Researcher: The target is a bacterial universal stress protein: MEIKKILWPTDLSKCSEESMPQLTSLAEKYGATVYVLYVAEDLAHHKSWYGDFDLSHINKIVEWEKEKATERQQEICQKHLEDCAPFRRHIAVGDPAKKILDFIGKEGIDMVVMCRKGEKGNFDMGGVAQKVVSNSPVPVVMIPSAP

The starting minibinder is: GPLYMIMTMRNLRTGKTSRVRLEMSDFSMEKQIFIGLVLFEQHGGPLVDVVVKISEDEDAERVLETLTLPGVESEEELRRALKEFLERVERKYQ

The two are predicted to dock like this:
């Protein structure tokens, strides 16, 4: 098996950005393209959230989030990838684990590299990372975050 | 432990109320503010009472801070008040 497409699902946080040295090293060694994926969560199904919004106003929040994620992806990719590896940026909306797993199949991803922890800083055995590791059809490299 | 933002709005013209509850660590401050602005916009006009509580629990039984804004007239007024309040909360508790 040849590694040519590496998926980096990221929440675009500073903590996630700390995995970039390992990500860039892998991409360079394989001569692979990095696929940078942000998944905007579906606010209607978010456990830590409740809001009295009609659909048009929920959509406004989602579109705002996509716009901000696009800006942040550009910043991170320019800072860390532009001179190291070819890359492609993608934004999806929905359940993060499901969208990541769907993306692997649809884009023919060969390897996933992801940070174990998100912005909360806790090791997440039951979160998005665990679901991806448990169901991925390709190798997953888990990068620990700094203490 | 986690902190929650609970924001309640009441439109003084219609009496309609609305609420947002979120765990603050899951949302950037910029997103917390924008969510509030969209809720205000949904009310469709001026004169909205806004109450924002910062709580240690999702039911607001252990409230740490409260912002009370009677009769908010504009999105810009709300944005400034939310920004100042949330920046103070961040400095004090986070």
């Amino acid at each position: 098996m040849e590694i040519k497409k590496i998926l980096w699902p990221t929440d675009l946080s500073k903590c996630s950005e700390e995995s970039m040295p390992q990500l860039t090293s892998l991409a360079e060694k394989y001569g692979a393209t990095v696929y940078v994926l942000y998944v905007a969560e579906d606010l209607a199904h978010h456990k830590s959230w409740y809001g009295d919004f009609d659909l048009s106003h929920i959509n406004k929040i989602v579109e705002w989030e996509k716009e901000k994620a696009t800006e942040r992806q550009q910043e991170i990719c320019q800072k860390h990838l532009e001179d190291c590896a070819p890359f492609r940026r993608h934004i999806a909306v929905g359940d993060p684990a499901k969208k990541i797993l769907d993306f692997i199949g649809k884009e023919g991803i060969d390897m996933v590299v992801m940070c174990r922890k998100g912005e909360k800083g806790n090791f997440d055995m039951g979160g998005v990372a665990q679901k991806v590791v448990s169901n991925s059809p390709v190798p997953v490299v888990m990068i620990p975050s700094a203490p | 432990g986690p902190l929650y933002m609970i924001m309640t709005m009441r439109n003084l013209r219609t009496g309609k109320t609305s609420r947002v509850r979120l765990e603050m660590s899951d949302f950037s401050m910029e997103k917390q503010i924008f969510i509030g602005l969209v809720l205000f916009e949904q009310h469709g006009g001026p004169l909205v009472d806004v109450v924002v509580k910062i709580s240690e629990d999702e039911d607001a039984e252990r409230v740490l801070e409260t912002l009370t804004l009677p009769g908010v007239e504009s999105e810009e007024e709300l944005r400034r008040a939310l920004k100042e309040f949330l920046e103070r909360v961040e400095r004090k508790y986070q």

Where do they meet?

Modeller: The binder's second strand runs along the target's Tyr50 and Asp52, while its first helix covers the target's Trp49, Phe53, His57, Ile61 and Trp64. All structures and effects here are computed, with no experimental confirmation. Edited residues are the binder's, and the partners they touch are the target's.

Researcher: The first candidate takes Glu23 to Phe and Phe34 to Arg. Glu23 grazes Ser48; Phe34 rests on Lys60, Ile61 and Trp64. Would that be a step backward?

Modeller: More like standing still, by prediction, so the parent stays. Phe23 makes a backbone hydrogen bond with Ser48, while Arg34 keeps only Trp64. Gain and loss may cancel.

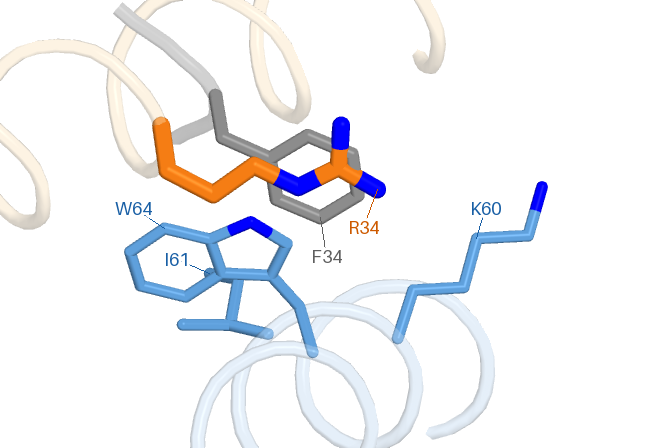
Phe34 to Arg near Lys60, Ile61 and Trp64, with the old side chain gray, the new orange and the target blue. Each close-up shows one of several predicted models, with close polar atoms joined by dashes; the description keeps to bonds found in a majority of the models.

Researcher: Val38 sits against Phe53, His57 and Ile61. Gln42 hydrogen-bonds to His57 and the backbone of Asp52 and Asp54. Do Val38 to Asn and Gln42 to Glu make a better binder?

Modeller: No, a far worse one in the model, with no reliable pose. Asn probably suits that greasy patch poorly, and Glu cannot donate Gln's hydrogen bonds.

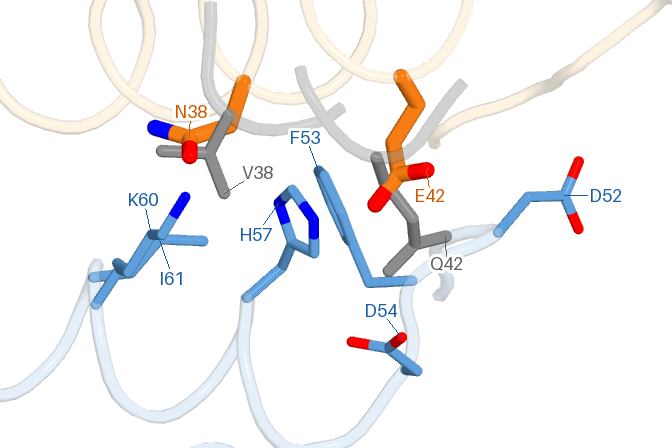
Val38 to Asn and Gln42 to Glu beside Asp52, Phe53, Asp54, His57 and Ile61.

Researcher: Do Leu22 to Gly, Asp26 to Lys and Val38 to Ala cost us binding? Leu22 skims Ser48 and Trp49, Asp26 hydrogen-bonds to Ser48, and Val38 meets its three partners.

Modeller: Yes, predicted binding drops. Lys26 lies against His46 and Ser48, and Gly22 remains peripheral. Ala38 reaches only Ile61, perhaps leaving a gap over Phe53 and His57.

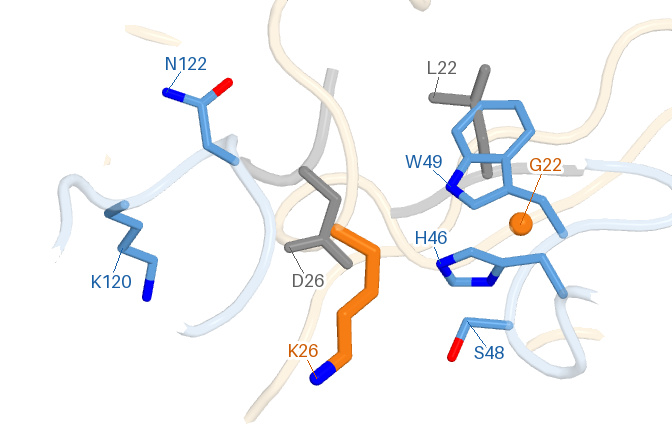
Asp26 to Lys and Leu22 to Gly near His46, Ser48 and Trp49.

Researcher: Arg21 rests on Tyr50 and pairs with its backbone; Gln42 bonds to Asp52, Asp54 and His57. Would Arg21 to Trp with Gln42 to Phe set us back?

Modeller: Yes, modelled binding worsens. Trp21 spreads over Ser48, Trp49 and Tyr50, but Phe42 merely leans on His57. Extra packing apparently cannot replace Gln's hydrogen bonds.

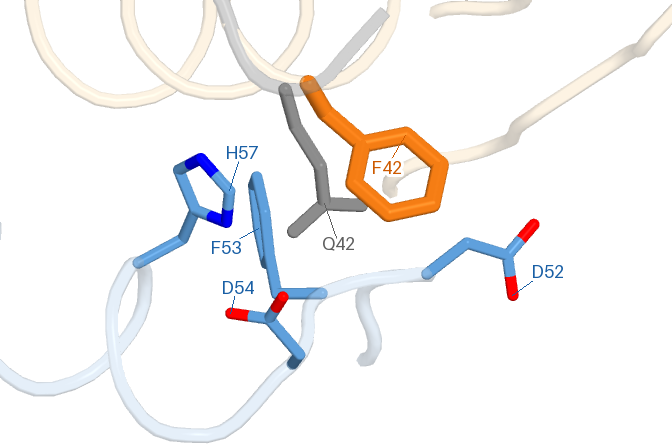
Gln42 to Phe beside Asp52, Phe53, Asp54 and His57.

Researcher: Val20 touches Trp49 and Phe53, and Arg21 lies along Tyr50. Do Val20 to Phe and Arg21 to Met improve the binder?

Modeller: No, it is predicted to be much the same. Phe20 keeps Phe53, and Met21 keeps the backbone bond to Tyr50, which may matter more than the lost packing.

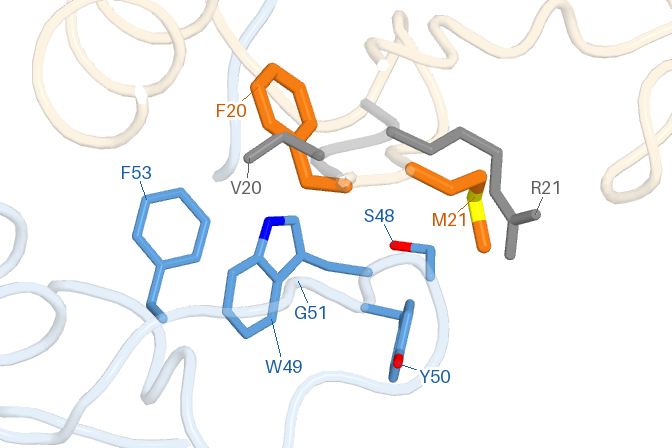
Val20 to Phe and Arg21 to Met near Trp49, Tyr50 and Phe53.

Researcher: Take Ser18 to His, Arg21 to Val and Asp26 to Trp. The old residues brush Asp52, pair with Tyr50 and bond to Ser48, respectively. Is there a cost?

Modeller: Yes, computed binding falls, and the pose moves. His18 meets Gly51, Asp52 and Phe53, Val21 pairs with Ser48, and Trp26 finds no lasting partner. The binder's Arg19 trades Asp52 for Tyr50, suggesting the strand has slid to a poorer alignment.

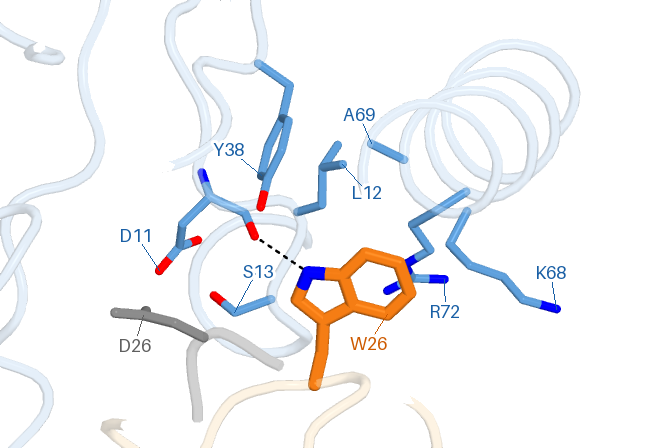
Asp26 to Trp, with the old binder overlaid on the new pose, near the target's Asp11, Leu12, Ser13 and Arg72.

Researcher: Asp26 bonds to Ser48, Phe27 covers Leu43 and Trp49, and the binder's Glu41 forms a salt bridge with Lys60. Would Asp26 to Glu, Phe27 to Met and Glu41 to Tyr be a step backward?

Modeller: Yes, a large predicted one. Glu26 only touches Ser48, Met27 meets Ser48 and Trp49, and Tyr41 rests on His57. Losing the charge pair with Lys60 plausibly contributes.

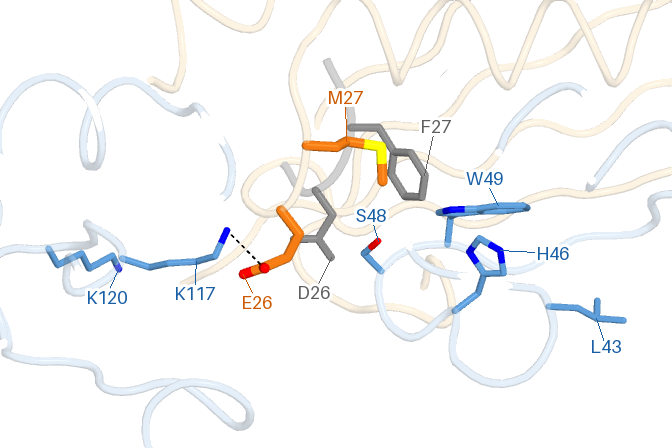
Phe27 to Met and Asp26 to Glu near Leu43, Ser48 and Trp49.

Researcher: Do Phe27 to Arg and Phe34 to Tyr make a better binder? The first ring covers Leu43 and Trp49, the second Lys60, Ile61 and Trp64.

Modeller: Yes, the prediction improves, and this becomes the parent. Arg27 forms a salt bridge with the target's Glu41, while Tyr34 keeps a ring on Ile61 and Trp64. The new charge pair may help, though neither edit is isolated.

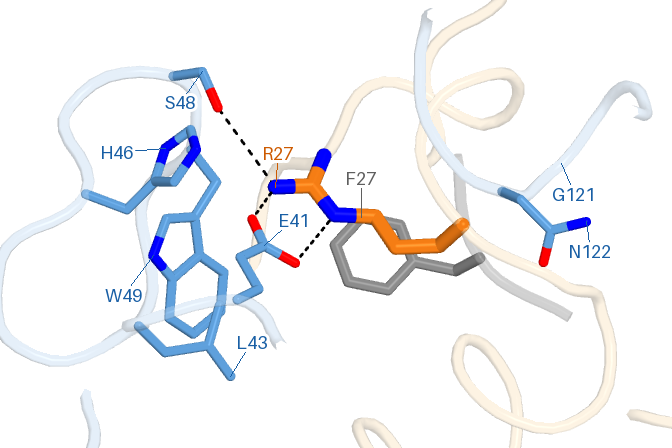
Phe27 to Arg near the target's Glu41, Leu43 and Trp49.

Researcher: Arg19 touches Tyr50 and pairs with Asp52, Val20 meets Trp49 and Phe53, and Asp26 now only grazes Ser48 and residues 121 to 123. Do Arg19 to Lys, Val20 to Ile and Asp26 to Ile cost anything?

Modeller: No, predicted binding gains, and all three carry forward in a new parent. Lys19 keeps a backbone bond to Asp52, Ile20 sits on Phe53, and Ile26 has no stable contact. The benefit may be indirect: the binder's Arg21 switches its backbone pairing to Trp49, and its Arg27 hydrogen-bonds to Tyr50.

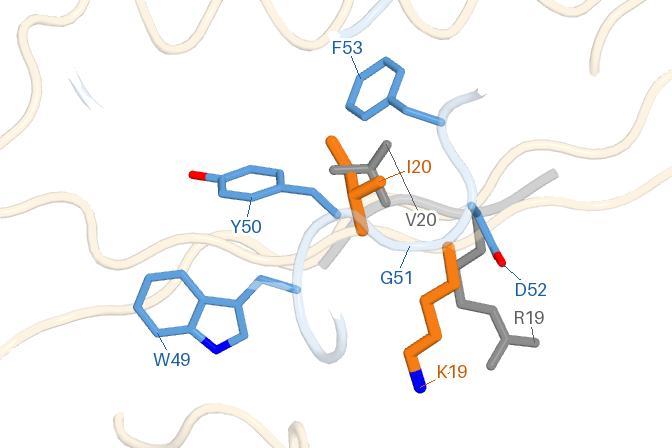
Val20 to Ile and Arg19 to Lys along Trp49, Tyr50, Asp52 and Phe53.

Researcher: Pro2 has no regular partner, Tyr4 rests on Trp49, and Tyr34 on Ile61 and Trp64. Would Pro2 to Ala, Tyr4 to Glu and Tyr34 to Phe be a setback?

Modeller: Yes, modelled binding worsens sharply, and the pose changes. Ala2 stays uninvolved and Phe34 keeps both partners, but Glu4 leaves Trp49. The binder's Arg21 and Glu58 also lose their bonds to Trp49, so Tyr4 may help position that ring.

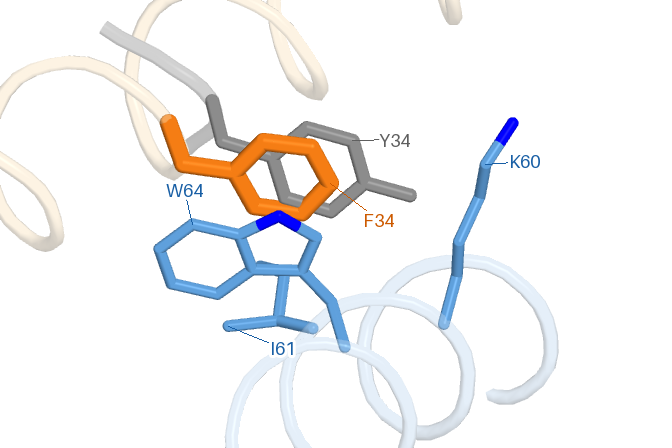
Tyr34 to Phe beside Lys60, Ile61 and Trp64.

Researcher: Arg21 now pairs with Trp49, and the binder's Glu41 touches His57 and bridges to Lys60. Do Arg21 to Met and Glu41 to Thr improve things?

Modeller: No, the prediction is far worse, with the binder displaced. Met21 pairs with Tyr50, and Thr41 hardly reaches Lys60. Met21 was tolerated in an earlier parent, so the missing salt bridge is a suspect, alongside the altered pairing.

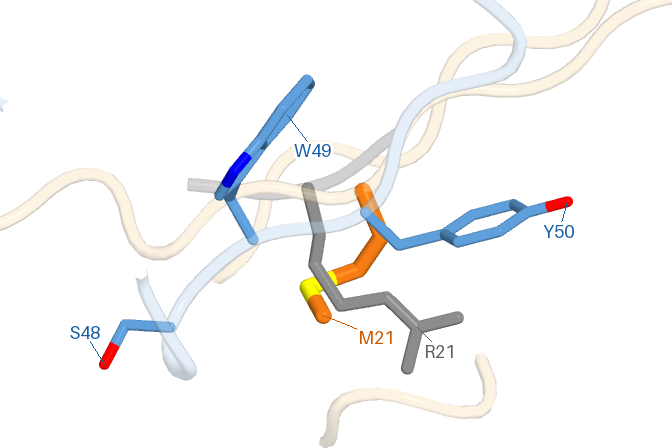
Arg21 to Met near Ser48, Trp49 and Tyr50.

Researcher: Tyr4 and Arg21 both lie against Trp49. Do Tyr4 to Gln and Arg21 to Val cost us binding?

Modeller: Yes, some is predicted to go. Gln4 makes no lasting contact, Val21 moves to Tyr50, and the binder's Arg27 and Glu58 lose their hydrogen bonds. Smaller side chains seem less able to hold Trp49.

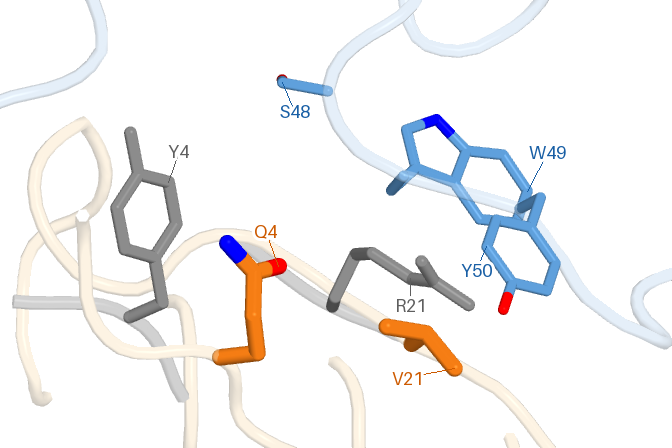
Arg21 to Val and Tyr4 to Gln near Ser48, Trp49 and Tyr50.

Researcher: Lys19 bonds to Asp52, Glu30 touches Trp64 and bridges to Lys68, and Tyr34 covers Ile61 and Trp64. Would Lys19 to Glu, Glu30 to Asp and Tyr34 to Glu be a step backward?

Modeller: Yes, computed binding weakens. Glu19 still pairs with Asp52, but Asp30 and Glu34 keep only Trp64. Asp is probably too short for Lys68, and Glu a poor cover for Ile61.

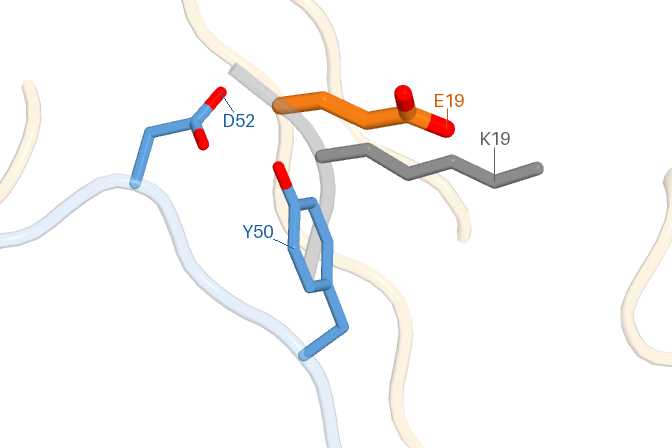
Lys19 to Glu near Tyr50 and Asp52.

Researcher: Met7 has no consistent target contact, while Tyr34 sits on Ile61 and Trp64. Do Met7 to Glu and Tyr34 to His make a better binder?

Modeller: No, a much worse one by prediction, with no dependable pose to explain it. A charge at position 7 might disturb the binder's fold, or His might cover the patch poorly.

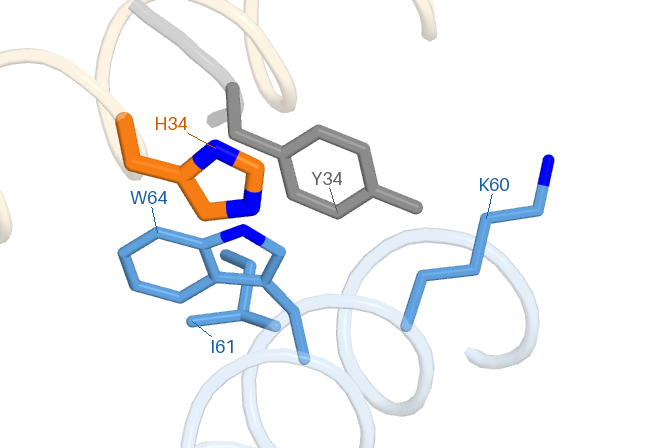
Tyr34 to His beside Lys60, Ile61 and Trp64.

Researcher: Arg27 bonds to the target's Glu41 and Tyr50, Val38 meets Phe53, His57 and Ile61, and Leu39 touches Phe53. Is there a price for Arg27 to Phe, Val38 to Thr and Leu39 to Phe?

Modeller: Yes, a heavy predicted loss. Phe27 returns to Leu43 and Trp49, giving up both polar links. Thr38 keeps its partners. Phe39 adds Asp52, possibly crowding the binder's Gln42, which loses its bond there.

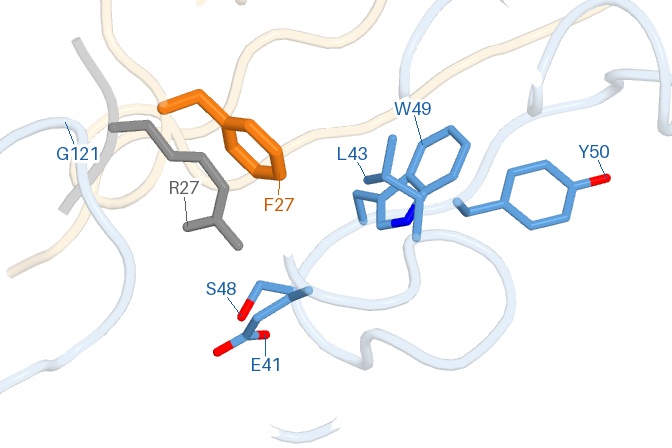
Arg27 to Phe near the target's Glu41, Leu43, Trp49 and Tyr50.

Researcher: Tyr4 and Arg21 hold Trp49, while Lys31 rests on Trp64 and bridges to the target's Glu41 and Glu65. Would Tyr4 to Ile, Arg21 to Gln and Lys31 to Arg set us back?

Modeller: Yes, modelled binding is far worse. Arg31 preserves both salt bridges, but Ile4 leaves Trp49 and Gln21 barely reaches it, which seems the likelier cause.

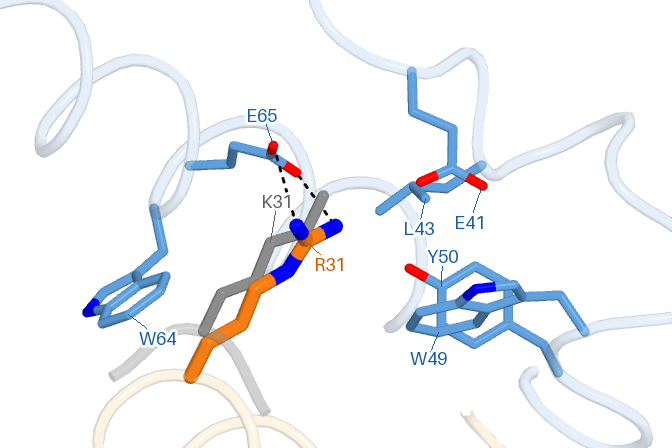
Lys31 to Arg near the target's Glu41, Trp64 and Glu65.

Researcher: Which design comes out best?

Modeller: The parent carrying Arg19 to Lys, Val20 to Ile, Asp26 to Ile, Phe27 to Arg and Phe34 to Tyr. It is predicted to bind far better than the start, with a confidently modelled interface: GPLYMIMTMRNLRTGKTSKIRLEMSIRSMEKQIYIGLVLFEQHGGPLVDVVVKISEDEDAERVLETLTLPGVESEEELRRALKEFLERVERKYQ

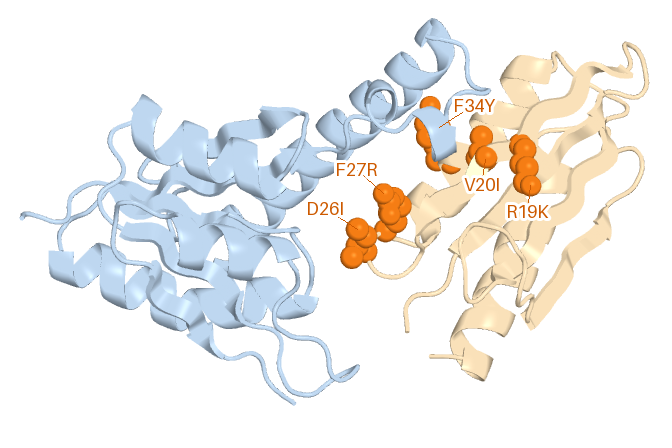
The final complex, target pale blue and binder pale orange, with changed side chains as orange spheres.

Researcher: What does this target want from a binder?

Modeller: The predictions favor nonpolar cover for the target's Phe53, Ile61 and Trp64, supplied by the binder's Ile20, Tyr34, Ile35, Val38 and Leu39. Around that they favor matched charges: the binder's Arg27 and Lys31 facing the target's Glu41 and Glu65, and the binder's Glu30 and Glu41 reaching Lys68 and Lys60. They also favor an amide at binder position 42, bonding to the target's His57 and nearby backbone, and large side chains at 4 and 21 against its Trp49.

Since edits came in groups, individual blame is uncertain. Still, the predictions argue against shrinking Val38 or making it polar, replacing Gln42, removing the binder's acid at 41, or loosening the hold on the target's Trp49.